Researcher: The site we want to cover mixes charged side chains, hydrophobic ones and glycines that offer little but backbone, and one antibody surface has to suit them all. The target is a methylated-DNA-[protein]-cysteine S-methyltransferase DNA binding domain-containing protein from Actinomycetes.

Its sequence is: MASNDDYAESVLSVVERIPPGRVMTYGAIAEYLGAGGPRQVGSVMSHYGGPVPWHRVVNASGRVVPGHEQEALRRLREEGTPLRGDRVNLREALWWPDESDR

The starting antibody Fv is: VH: QVQLVQSGAEVKKPGASVKVSCKAFGYTFTSHSIHWVRQAPGQGLEWVGWITPPNGKTNYAQKFQGRVTMTRDTSISTAYMELSRLRSDDTAVYYCARNQPTYIGLDIWGQGTMVTVSS VL: DIQMTQSPSSVSASVGDRVTIACRASESVDDDLNWYQQRPGKAPQLLIYAASSLESGVPSRFSGSGSGTDFTLTINSLQPEDFATYYCQQNDDLPRTFGGGTKLEIK

Modeller: Every structure and binding outcome here is a computer prediction, not a measurement. HC and LC mark the antibody's heavy and light chains, numbered sequentially along each chain. Each mutant is built on the running best and compared with it.

Researcher: What happens with HC serine 31 to methionine plus HC histidine 35 to asparagine?

Modeller: The pair is predicted to be neutral, so the starting design stays. HC Met31 rests against target Trp96, which serine only grazes, while HC Asn35 loses histidine's hydrogen bond to target Glu31. HC Asn99 picks up a bond to that glutamate, but HC Thr30 and HC Trp50 lose hydrogen bonds. Gains and losses may cancel.

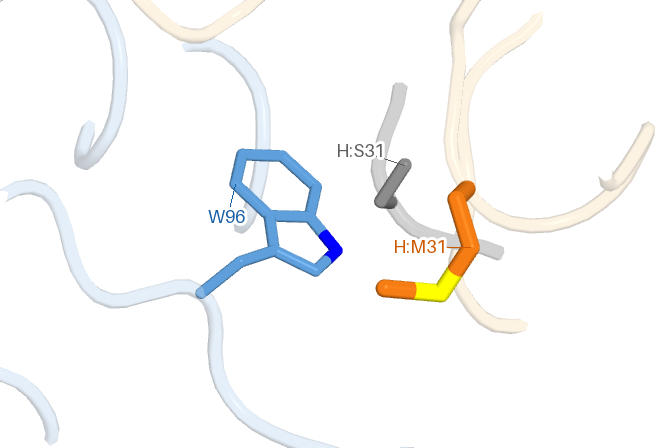
HC serine 31 to methionine beside target Trp96, with the old side chain gray, the new one orange and the target blue. The close-ups each come from a single predicted structure, whose polar contacts are dashed; the text counts only contacts that most of the models share.

Researcher: And HC lysine 57 to asparagine with HC isoleucine 104 to serine?

Modeller: Predicted binding is improved, and both enter the running best. HC Asn57 keeps lysine's contact with target Leu33 and adds a hydrogen bond to its backbone, a natural partner for a short amide. HC Ser104 gives up isoleucine's packing against target Gly27, and HC Pro54 loosens from target Tyr32. The new bond is a plausible cause, but the mutations arrive together.

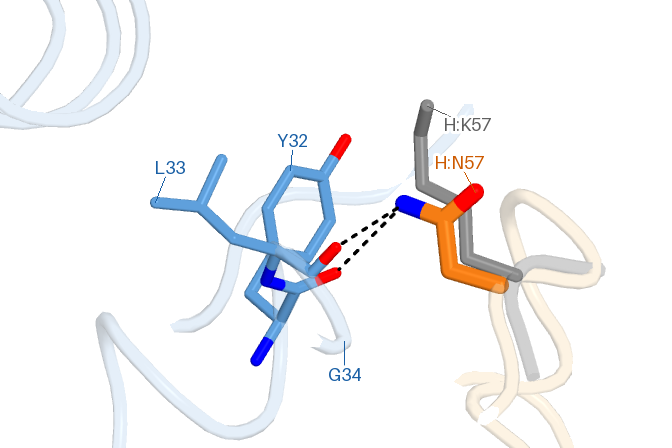
HC lysine 57 to asparagine, with target Tyr32, Leu33 and Gly34.

Researcher: What about LC aspartate 32 to asparagine?

Modeller: Predicted binding is unchanged, and aspartate stays. It only brushes target Ala60, and asparagine only brushes target Pro38, so this charge seems to matter little.

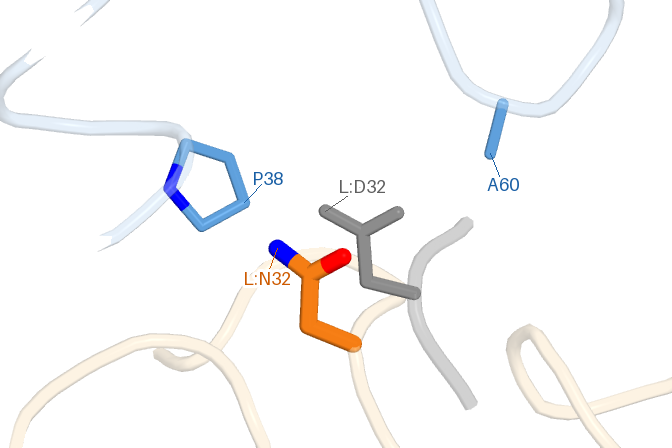
LC aspartate 32 to asparagine, with target Pro38 and Ala60.

Researcher: How do HC proline 101 to valine and HC tyrosine 103 to phenylalanine fare?

Modeller: Together they are predicted to be neutral, and neither is kept. HC Val101 still lies against target Trp96 but lacks proline's contact with target Leu94 and its backbone hydrogen bond to target Thr25. Either ring at HC 103 just skims target Ala60. The contacts don't explain why the losses are tolerated.

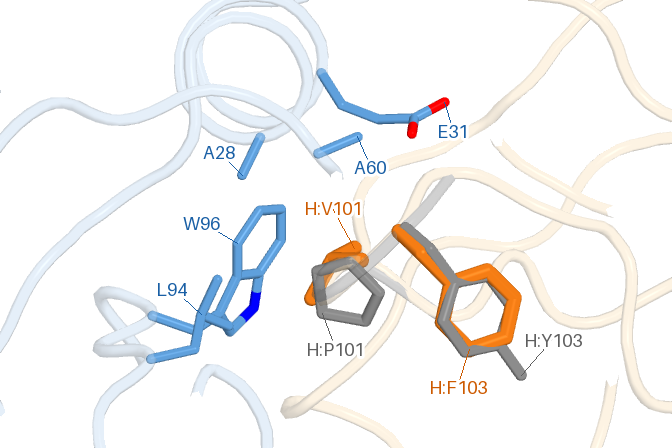
HC proline 101 to valine and HC tyrosine 103 to phenylalanine, with target Ala60, Leu94 and Trp96.

Researcher: And HC threonine 102 to serine?

Modeller: The calculation has no clear preference, so threonine remains. Both residues sit against target Leu90 and Leu94, which suggests that threonine's extra methyl group is dispensable.

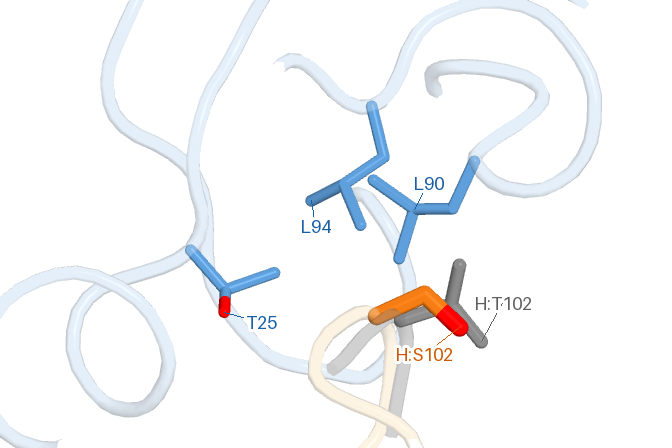
HC threonine 102 to serine, with target Thr25, Leu90 and Leu94.

Researcher: What comes of HC asparagine 99 to serine with LC serine 28 to proline?

Modeller: Predicted binding is about the same, and the running best stands. HC Ser99 hydrogen-bonds to target Glu31, which asparagine hardly reaches. LC Pro28 preserves the bond to target Arg39, presumably because it comes from the antibody's backbone. The added bond brings no evident net gain.

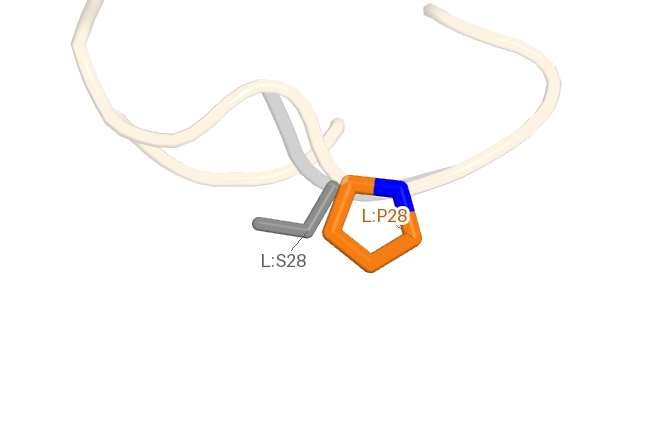
LC serine 28 to proline, with no target residue near enough to be drawn.

Researcher: What does HC proline 54 to isoleucine do?

Modeller: It is predicted to strengthen binding and is carried forward. Proline makes only glancing contact here, whereas isoleucine settles against target Tyr32, Asp98 and Glu99. Its branched side chain probably reaches more surface, and even acidic residues have carbon atoms to pack against.

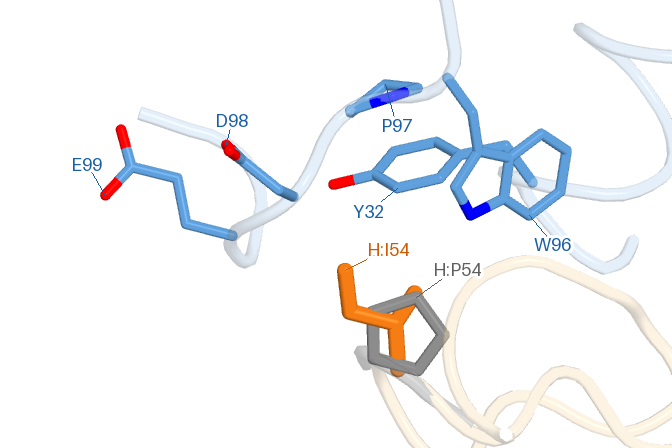
HC proline 54 to isoleucine, with target Tyr32, Trp96, Asp98 and Glu99.

Researcher: And LC glutamate 27 to asparagine?

Modeller: This mutation is predicted to be neutral and is not kept. The salt bridge to target Arg39 disappears, as does packing of LC Asp93 against that arginine. Perhaps LC Asp92, another acidic partner for it, makes the bridge expendable.

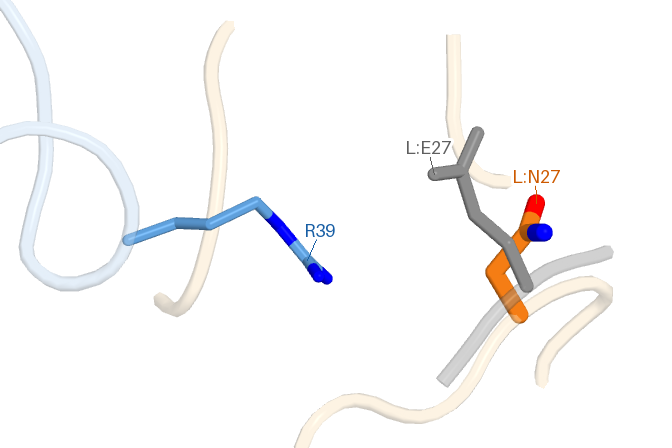
LC glutamate 27 to asparagine, with target Arg39.

Researcher: How about HC serine 33 to alanine plus HC threonine 52 to asparagine?

Modeller: They are predicted to destabilize the complex greatly, and both are dropped. Without a hydroxyl, HC Ala33 loses the hydrogen bond to target Glu31. HC Asn52 bonds to the backbone of target Tyr32 instead of Glu31, and loses threonine's contact with target Trp96. Elsewhere, HC Asn99 gains a bond to target Glu31, while LC Asp92 loses its backbone bond to target Arg39. Disturbed bonding around the glutamate is a likely cause, though neither mutation can be blamed alone.

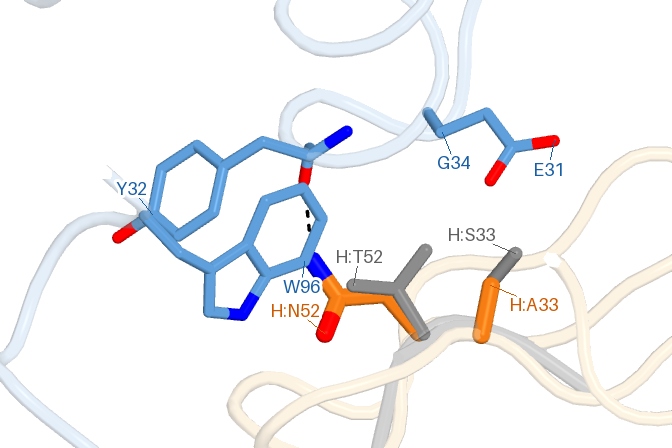
HC serine 33 to alanine and HC threonine 52 to asparagine, with target Glu31, Tyr32 and Trp96.

Researcher: What about HC serine 31 to methionine, now with HC proline 101 to alanine?

Modeller: Predicted binding is reduced, so neither is kept. Methionine again leans on target Trp96. Alanine touches that ring too, but loses proline's links to target Thr25 and Leu94. Valine loses those same links in a neutral mutant, so they cannot be the whole explanation. Alanine's smaller size may matter, but the accompanying mutations and the background also differ.

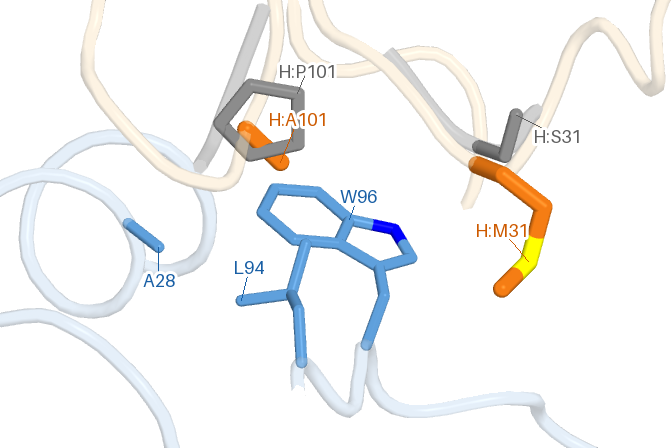
HC serine 31 to methionine and HC proline 101 to alanine, with target Ala28, Leu94 and Trp96.

Researcher: And HC isoleucine 54 to proline with HC serine 104 to isoleucine?

Modeller: This double reversion is disfavored by the calculation and is set aside. HC Pro54 keeps target Tyr32 but lets go of Asp98 and Glu99, while HC Ile104 gains packing against target Gly27 and Glu31. LC Asp92 also loses its backbone bond to target Arg39. The result fits the earlier preference for HC Ile54, leaving the effect of HC 104 unresolved.

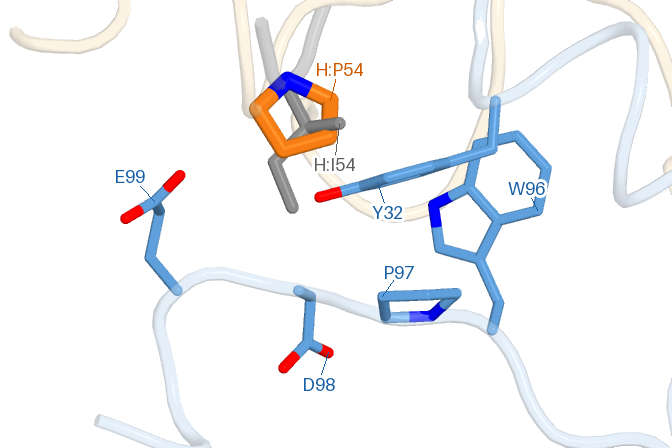
HC isoleucine 54 to proline, with target Tyr32, Trp96, Asp98 and Glu99.

Researcher: What follows from LC leucine 94 to threonine?

Modeller: It is predicted to be beneficial and joins the running best. Both residues lie against target Gly36, so the differences appear elsewhere. HC Trp50 gains a hydrogen bond to the backbone of target Glu31 and contact with target Ala35, and HC Asn99 closes on the same glutamate. Meanwhile, LC Asp31 loses its bond to target Ser61, and LC Asp93 its packing against target Arg39. The smaller side chain may let this glycine-rich target loop seat better.

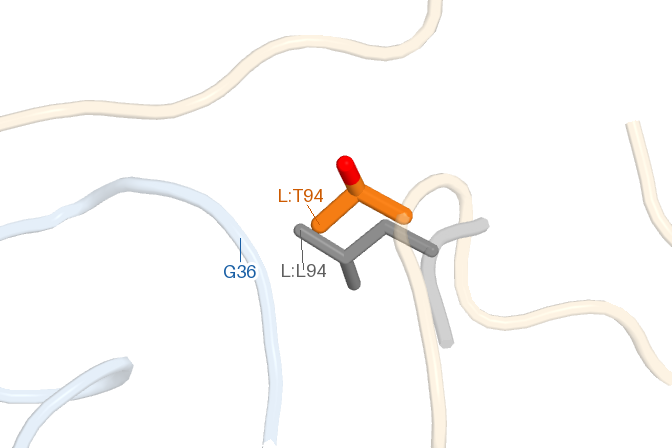
LC leucine 94 to threonine, with target Gly36.

Researcher: And HC tyrosine 103 to histidine with LC aspartate 31 to glutamate?

Modeller: The pair is predicted to stabilize the complex, and both are kept. LC Glu31 hydrogen-bonds to target Ser61, where aspartate has no lasting contact, plausibly because an extra methylene extends its reach. HC His103, like tyrosine, only grazes target Ala60, but its contribution cannot be separated out.

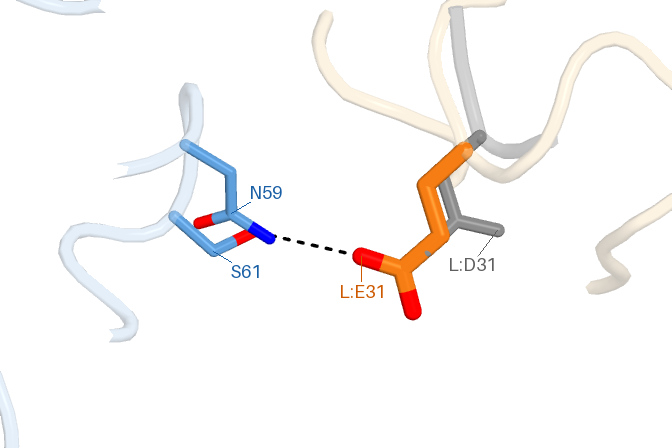
LC aspartate 31 to glutamate, with target Asn59 and Ser61.

Researcher: What does HC serine 31 to lysine do?

Modeller: It leaves predicted binding unchanged, so serine stays. Lysine lies along target Trp96, which serine scarcely meets. As with methionine, more contact with that ring brings no evident benefit.

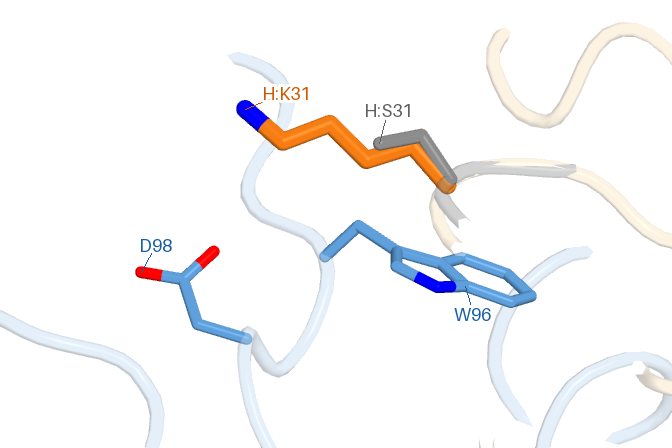
HC serine 31 to lysine, with target Trp96 and Asp98.

Researcher: How about HC proline 101 to tryptophan with HC threonine 102 to leucine?

Modeller: This mutant is predicted to weaken binding sharply and is discarded. Both positions keep their packing partners, with HC Trp101 adding target Ala28 and HC Leu102 adding target Arg91, but the backbone hydrogen bond to target Thr25 goes. Since the valine mutant tolerates that loss, crowding by the larger side chains seems a likelier cause.

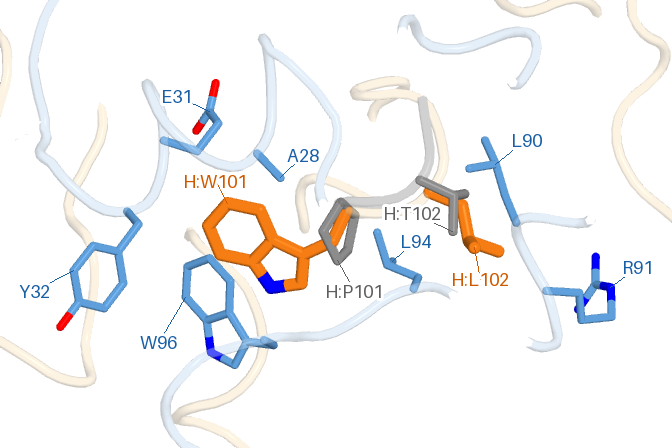
HC proline 101 to tryptophan and HC threonine 102 to leucine, with target Ala28, Leu90, Arg91, Leu94 and Trp96.

Researcher: Which design is best overall?

Modeller: The one carrying HC Ile54, Asn57, His103 and Ser104 with LC Glu31 and Thr94. Its predicted binding is greatly improved over the start, and its interface is modelled with confidence.

Its sequence is: VH: QVQLVQSGAEVKKPGASVKVSCKAFGYTFTSHSIHWVRQAPGQGLEWVGWITPINGNTNYAQKFQGRVTMTRDTSISTAYMELSRLRSDDTAVYYCARNQPTHSGLDIWGQGTMVTVSS VL: DIQMTQSPSSVSASVGDRVTIACRASESVDEDLNWYQQRPGKAPQLLIYAASSLESGVPSRFSGSGSGTDFTLTINSLQPEDFATYYCQQNDDTPRTFGGGTKLEIK

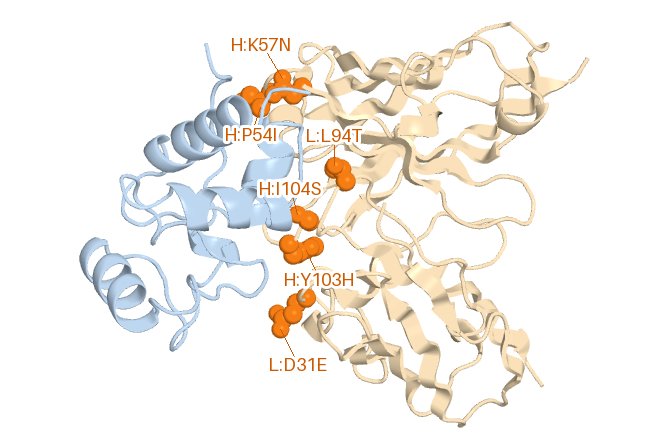
The final complex, with the target pale blue, the antibody pale orange and side chains that differ from the start as orange spheres.

Researcher: So what does this target want from a binder?

Modeller: The predictions favor polar partners around target Glu31: hydroxyls at HC 33 and HC 52, alongside a salt bridge from LC Arg96. HC Trp50, Asn55, Asn57 and Asn59 hydrogen-bond to the target backbone from Glu31 to Gly34. LC Asp92 and Asp93 pair with target Arg39, while the charge at LC 27 appears optional. Several of these roles rest on modelled contacts alone.

The clearest preferences, each from a single mutation, are for hydrophobic isoleucine at HC 54 and compact threonine at LC 94. An amide at HC 57 and a longer acid at LC 31 are favored in company with HC Ser104 and HC His103, respectively. Against target Leu90, Leu94 and Trp96, modest size suits the calculation: proline at HC 101 and threonine or serine at HC 102.

The predictions argue against making both those positions bulky, against combining HC Ala33 with HC Asn52 and, less certainly, against alanine at HC 101. Longer side chains at HC 31 add contact with no sign of improved predicted binding.